Engineer: The target is a carrier domain-containing protein from Verrucomicrobiota, with this sequence: MTTPTKGKTETVRRLILATLPEATGDNPPIFGAGAPLDSLGLVNFLADLEYRLTEELGREIVLASDRAMSQGRSPFRDVASLTDYIVELLAE

The starting nanobody, numbered sequentially along the chain, is: QVQLVESGGGLVQPRGSLRLSCAASGFTVSGAIMSWYRQAPGKEREMVSTIVGSGGVTNYSDSVKGRFTISRDNAKNTVYLHMNSLKPEDTAVYYCNALLEDEVPWGQGTQVTVSS

Here is the predicted structure of the unmutated complex.
């Protein structure tokens, strides 16, 4: 029996938005030009989000890892990119 | 054009010291998350150290904490890794990277070999 990916996507998105409450709109930016977080803010946000994910999903989650840095494109630009990255990470 | 160039690697005796440099162009190092990673033969690449933000907040992996120091010279747009008390286990290719808004550029790496 497989867990639906849709349920994990909704959970991950909810946790991201709970961790960045000033985020608004369909695809809020996280880091970069016009985004709410500078580089230090991003580091703190990722630490908080890792904690929430670990608590909710019952497994250790590391977001600022070699895997994230090996994507070529940054997964931390906006909520959609980060959601997709985390869902992909959980499917392994 | 975004580019990172590592230098300063070499052969060093145990308990020796070495300073690596990562020269950046095409972006400002103080606006990025700058990191050193390393990959030893047969092992996965691992984070060594990061420096973040205008204030230069640093972090280190447990394996190098107390022995390595990351620093940054904003005028030269360069990040350094000062490695002290080197051990054979520190033998690896050392890579510099930057987390930017849209991309994660990497340097080509510089070899550090700590002989017995």
């Amino acid at each position: 029996m497989t867990t639906p990916t849709k349920g994990k996507t909704e959970t991950v998105r909810r946790l991201i938005l709970a961790t960045l409450p000033e985020a608004t709109g369909d695809n809020p930016p996280i880091f970069g030009a016009g985004a709410p977080l500078d580089s230090l803010g991003l580091v703190n946000f990722l630490a908080d989000l890792e904690y929430r994910l670990t608590e909710e999903l019952g497994r250790e989650i590391v977001l600022a890892s070699d895997r994230a840095m090996s994507q070529g494109r940054s997964p931390f630009r906006d909520v959609a990119s980060l959601t997709d990255y985390i869902v992909e990470l959980l499917a392994e | 054009q975004v580019q990172l160039v590592e230098s300063g690697g070499g052969l060093v005796q145990p308990r020796g010291s070495l300073r690596l440099s990562c020269a950046a162009s095409g972006f400002t190092v103080s606006g990025a998350i700058m990191s050193w990673y390393r990959q030893a033969p047969g092992k996965e690449r691992e984070m060594v150290s990061t420096i973040v933000g205008s204030g230069g907040v640093t972090n280190y992996s447990d394996s190098v904490k107390g022995r390595f120091t990351i620093s940054r010279d904003n005028a030269k747009n360069t990040v350094y890794l000062h490695m002290n008390s080197l051990k054979p286990e520190d033998t690896a290719v050392y890579y510099c990277n930057a987390l930017l808004e849209d991309e994660v550029p990497w340097g080509q790496g510089t070899q550090v070999t700590v002989s017995s």

Analyst: All structures here are modelled, so every effect on binding is a prediction rather than a measurement.

Engineer: Characterise the effect of G31→K/V104→L on binding to the target.

Analyst: Favourable: predicted binding improves. In CDR3, L104 keeps valine's contacts with target M69 and S74 and reaches Q71, though a backbone hydrogen bond to G72 goes. K31, in CDR1, only grazes target S39. Elsewhere, binder Y37 meets target S65, binder N97 meets M69 and binder D102 forms a salt bridge with R73, while binder R45 loses its hydrogen bond to S70. Leucine's longer reach may help, but neither swap is isolated. This mutant becomes the current lead.

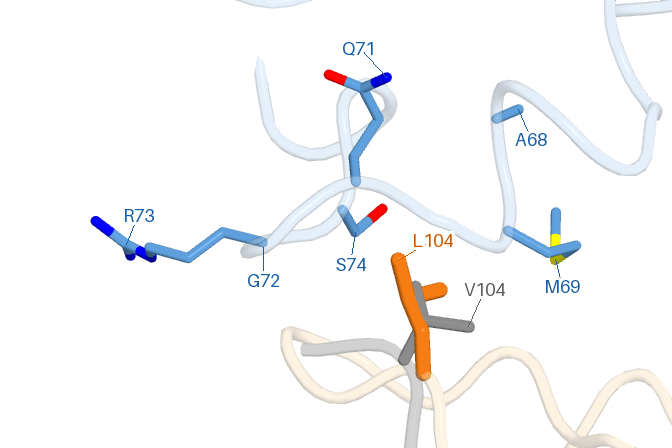
The V104→L swap near target M69, Q71 and S74, with the old side chain gray, the new one orange and target residues blue. Here and below, any dashes link polar atoms that lie close in one sampled model; the description keeps to bonds found in a majority of the models.

Engineer: Is V52→I an upgrade?

Analyst: No, a large predicted downgrade. V52, in CDR2, rests against target S39, L40 and V43. Isoleucine adds just one carbon, yet the mutant has no reliable binding pose. I infer that valine already fills the available space.

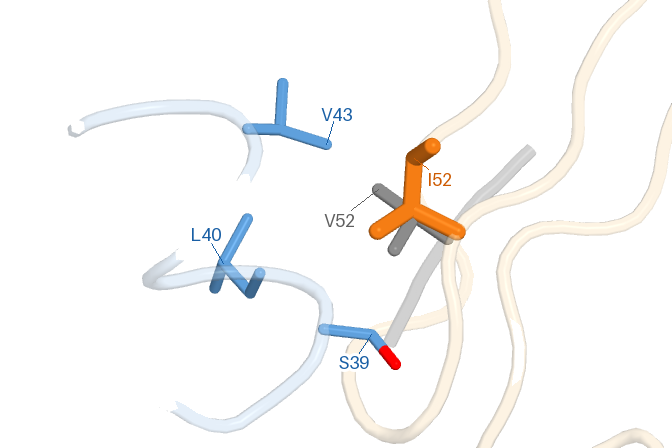
The V52→I swap beside target S39, L40 and V43.

Engineer: Tell me if G53→S compromises binding.

Analyst: Yes, predicted binding is badly compromised. G53, also in CDR2, lies lightly against target S39, and with serine the nanobody cannot be placed with confidence. The loop may need glycine's backbone freedom, or have no room for a side chain.

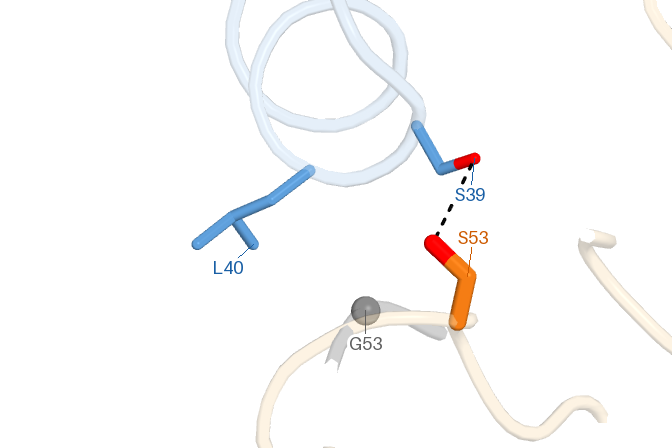
The G53→S swap near target S39 and L40.

Engineer: Is the E101→D mutant predicted to bind weaker than the current lead, or stronger?

Analyst: Much weaker, by the predictions. E101, in CDR3, touches target G32 and A33 and hydrogen-bonds to the A33 backbone. Aspartate gives no dependable pose. It keeps the charge but holds it closer to the main chain, which may disturb the loop's shape.

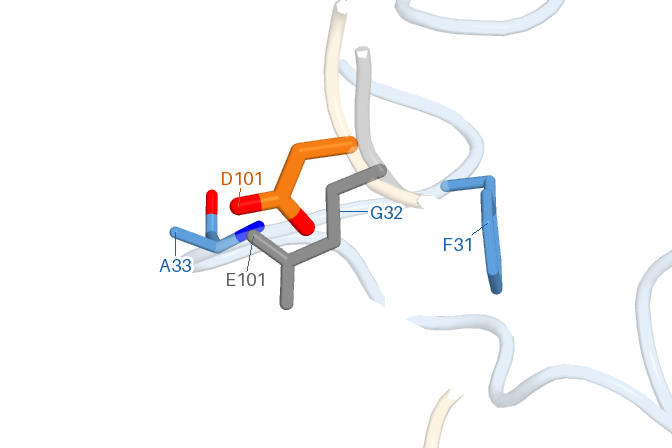
The E101→D swap near target F31, G32 and A33.

Engineer: Explain whether V52→L gains or loses predicted affinity.

Analyst: It loses a great deal of predicted affinity, and no convincing complex emerges. Leucine branches differently from isoleucine, but both are bigger than valine. That supports a tight size limit against target S39, L40 and V43.

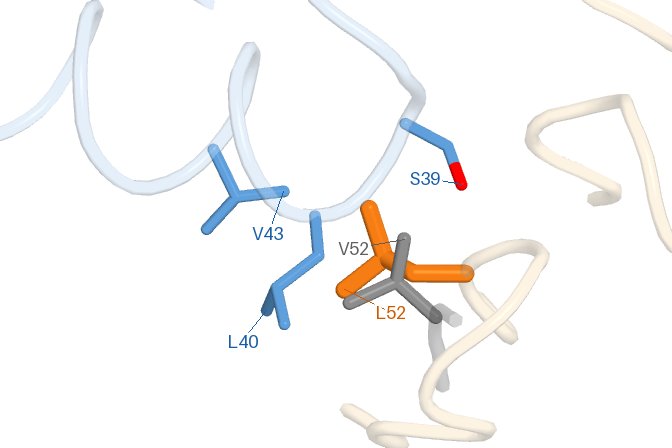
The V52→L swap beside target S39, L40 and V43.

Engineer: Does L100→I improve binding?

Analyst: No, it makes predicted binding worse. Either residue at this CDR3 position only skims target F31, so direct contacts don't explain it. Binder Y37 loses a contact with target M69, perhaps because branching next to the backbone shifts the loop.

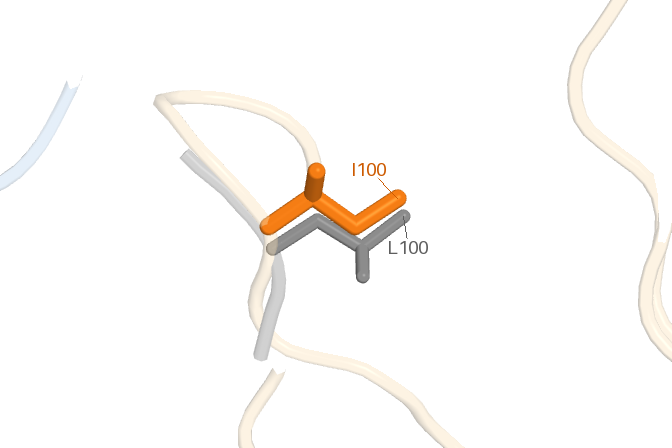
The L100→I swap, with no target residue close enough to draw.

Engineer: Characterise the effect of I33→S/D102→E.

Analyst: Strongly unfavourable: predicted binding suffers, and the pose becomes uncertain. In the current lead, I33 of CDR1 covers target S39, L42 and V43. Binder D102 forms salt bridges with target R73 and R77, and its backbone bonds to that of S74. Serine removes hydrophobic bulk and glutamate moves the charge outward. Either could be responsible.

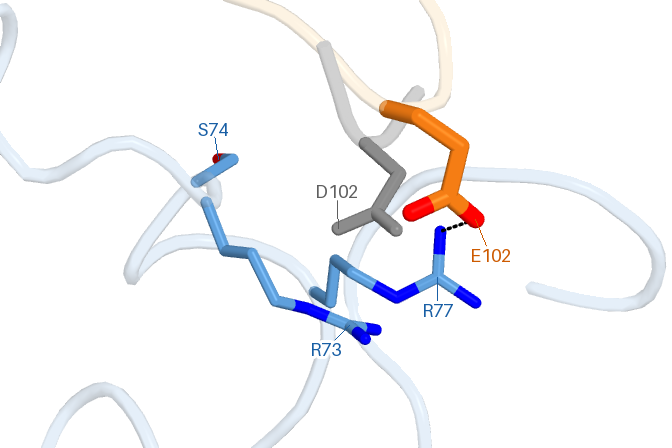
The D102→E swap near target R73, S74 and R77.

Engineer: Is K31→L an upgrade?

Analyst: No, more of a sidegrade in the predictions. Lysine brushes target S39, and leucine brushes S39 and F31. With so little contact, charged and hydrophobic side chains seem to serve equally well. The current lead keeps K31.

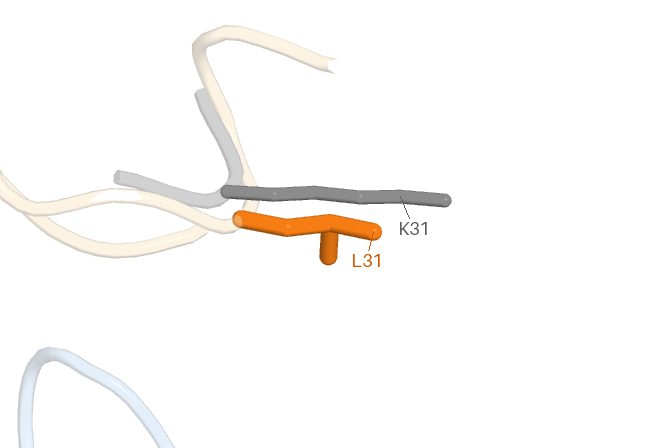
The K31→L swap, with no target residue within drawing range.

Engineer: Tell me if S30→A/L100→F compromises binding.

Analyst: No, predicted binding is intact, at about the same level. Before and after, binder position 30 in CDR1 only grazes target S39, and position 100 only grazes F31. Binder L104 picks up target R73, while binder Y37 loses S65 and M69 and binder E101 loses its hydrogen bond to A33. Both swapped sites look peripheral, and neither swap is kept.

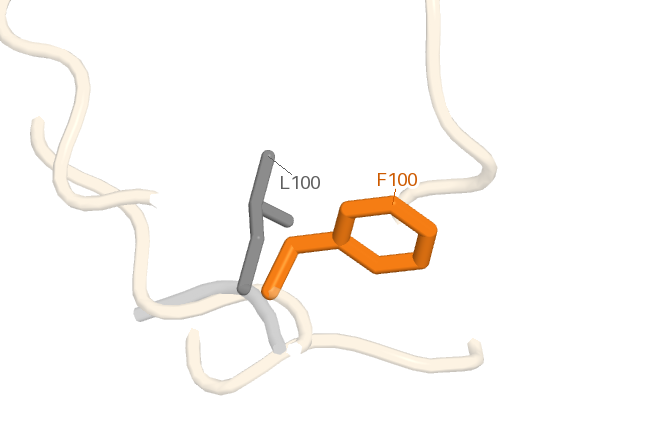
The L100→F swap, with no target residue near enough to show.

Engineer: Would E101→D/L104→N be expected to bind weaker than the current lead, or stronger?

Analyst: It is predicted to be far weaker, with no trustworthy pose. Binder E101 lies against target G32 and A33, and L104 against M69, Q71 and S74. A polar asparagine could be a poor partner for methionine, but E101→D is very damaging by itself, so L104→N cannot be judged separately.

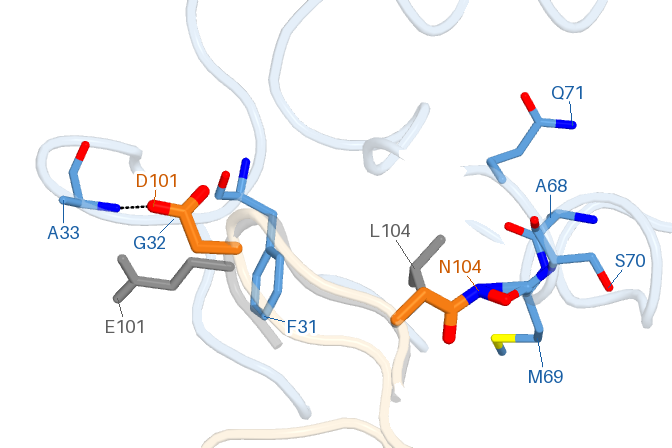
The E101→D/L104→N swaps near target F31, G32, A33, M69 and Q71.

Engineer: Explain whether L99→V gains or loses predicted affinity.

Analyst: It gains predicted affinity. L99, in CDR3, meets a hydrophobic patch made of target F31, L42, M69 and F76. Valine keeps only M69 and F76, and binder Y37 loses S65 and M69, so the contacts don't account for the gain. A compact side chain may simply sit there with less strain. V99 joins the current lead.

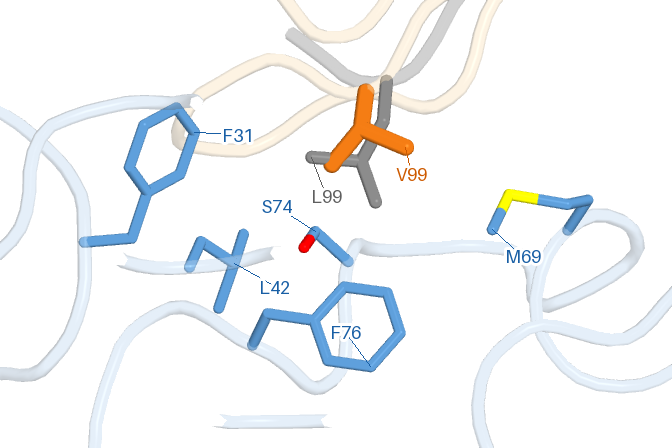
The L99→V swap among target F31, L42, M69 and F76.

Engineer: Does L100→A improve binding?

Analyst: No, it's predicted to be roughly neutral. Leucine and alanine both make only glancing contact with target F31 and S74, and binder L104 gains a backbone hydrogen bond to G72. The leucine side chain appears dispensable, but the current lead is unchanged.

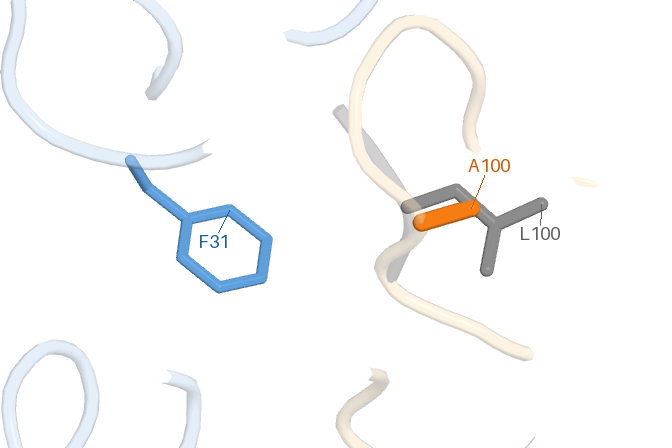
The L100→A swap near target F31.

Engineer: Characterise the effect of G53→K.

Analyst: Very unfavourable: predicted binding suffers, and no credible pose remains. In the current lead, the G53 backbone hydrogen-bonds to target S39. Both small serine and long lysine fare badly here, which suggests that this close approach depends on having no side chain.

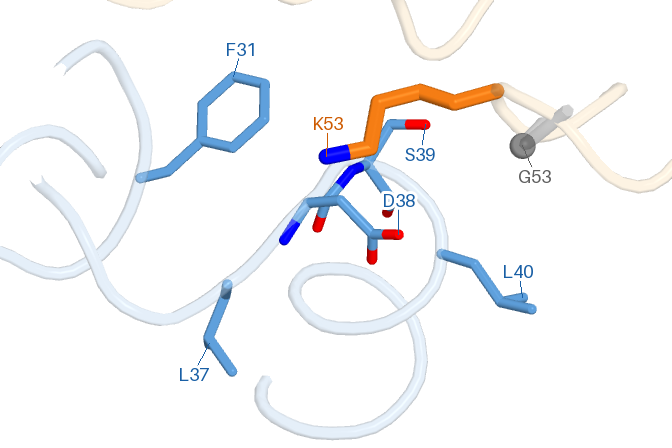
The G53→K mutant laid onto the earlier design's pose, near target L37, D38, S39 and L40.

Engineer: Is L100→A/E101→G an upgrade?

Analyst: Yes, a large predicted upgrade, and the new current lead. Binder E101 had contacts with target G32 and R77, including a salt bridge to the latter, plus the hydrogen bond to A33. G101 merely skims target F31, G32 and S74, and A100 has no consistent contact. Binder V99 gains target F31, while binder I33 loses S39 and binder D102 loses its salt bridge to R77.

Since L100→A alone is neutral, glycine is the likely source, though it may need alanine beside it. Its flexibility might let CDR3 settle against the hydrophobic patch. Glutamate's contacts are evidently expendable, so aspartate's poor showing probably reflects a problem of its own, such as loop strain.

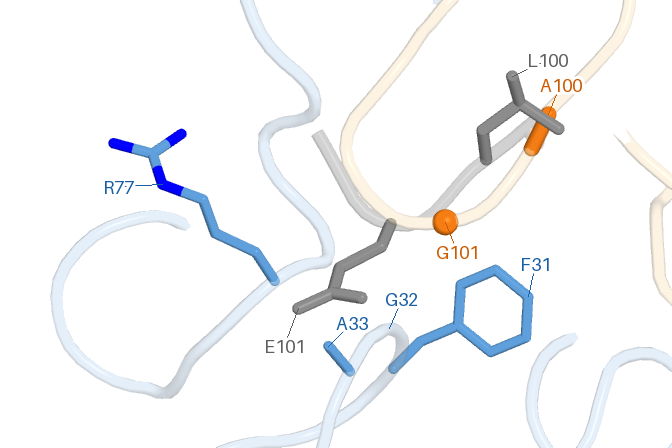
The L100→A/E101→G swaps near target F31, G32, A33 and R77.

Engineer: Tell me if G101→P compromises binding.

Analyst: Yes, predicted binding is severely compromised. Proline presses on target G32, which glycine only brushes. Binder D102 trades its salt bridge with target R73 for one with R77, binder L104 loses Q71, and binder Y37 loses D66. Proline's ring restricts the backbone, so this fits the idea that the loop needs freedom here.

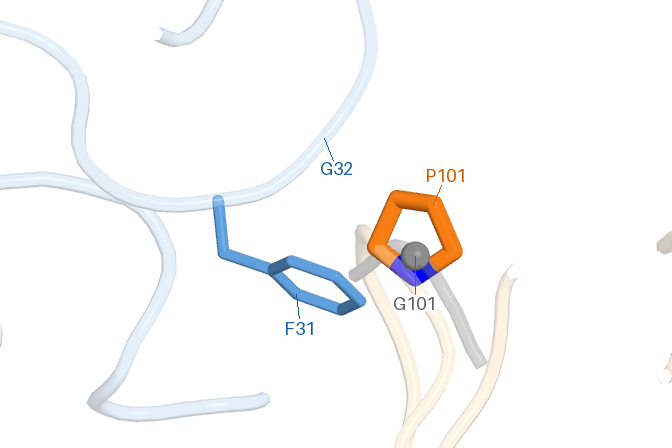
The G101→P swap beside target F31 and G32.

Engineer: Is the I33→M mutant predicted to bind weaker than the current lead, or stronger?

Analyst: Stronger, according to the predictions. Binder I33 touches target L42 and V43, whereas methionine keeps V43 and exchanges L42 for M69. Binder A32 gains a backbone hydrogen bond to target S39, and binder Y37 regains S65 and M69. A longer, flexible hydrophobic chain seems well suited to spanning the gap from V43 to M69. This swap is kept.

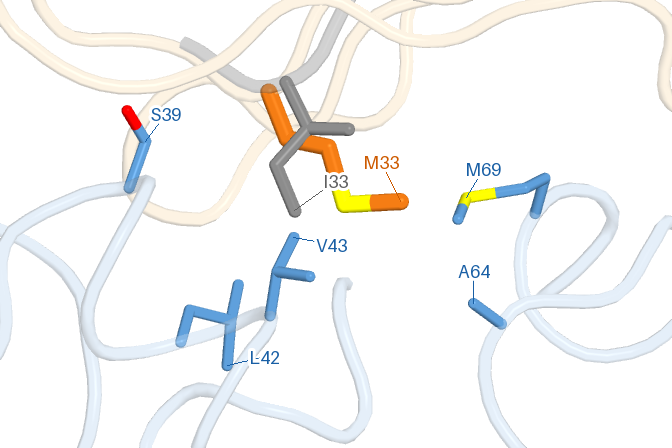
The I33→M swap near target S39, L42, V43 and M69.

Engineer: Which design is best overall?

Analyst: That last mutant, which carries G31→K/I33→M/L99→V/L100→A/E101→G/V104→L. It is predicted to bind far better than the starting nanobody, with a confidently modelled interface.

Its sequence is: QVQLVESGGGLVQPRGSLRLSCAASGFTVSKAMMSWYRQAPGKEREMVSTIVGSGGVTNYSDSVKGRFTISRDNAKNTVYLHMNSLKPEDTAVYYCNAVAGDELPWGQGTQVTVSS

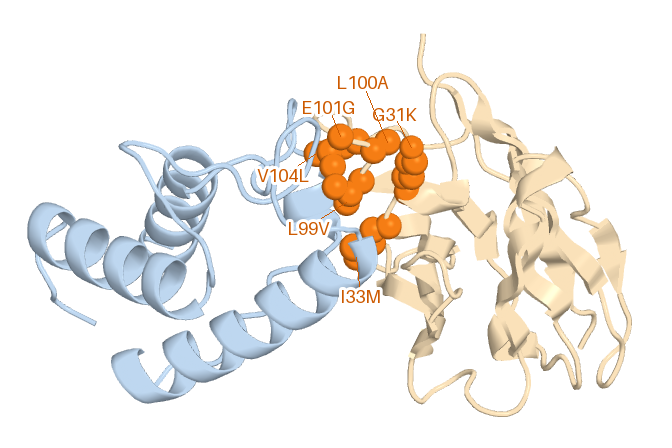
The final complex, with the target pale blue, the binder pale orange and side chains that differ from the start as orange spheres.

Engineer: What does this target want from a binder?

Analyst: The predictions favour close, mostly hydrophobic cover around target M69, supplied by binder M33, Y37, N97, V99, L104 and W106. A flexible hydrophobic chain suits position 33, and a compact one suits 99, which also meets target F31 and F76. On the helix bearing target S39, L40 and V43, they favour valine at 52 and glycine at 53, with binder V57 against L40 and backbone hydrogen bonds from A32 and G53 to S39.

Charged contacts complete the interface: framework R45 pairs with target D66, and binder D102 with target R73, though neither binder residue is swapped on its own. Position 101 does best as glycine, here beside A100, even at the cost of polar contacts. Binder positions 30, 31 and 100 look fairly tolerant.

The predictions argue against larger side chains at 52, any side chain at 53, isoleucine at 100, and aspartate or proline at 101. I33→S, D102→E and L104→N are suspect too, but appear only in paired swaps.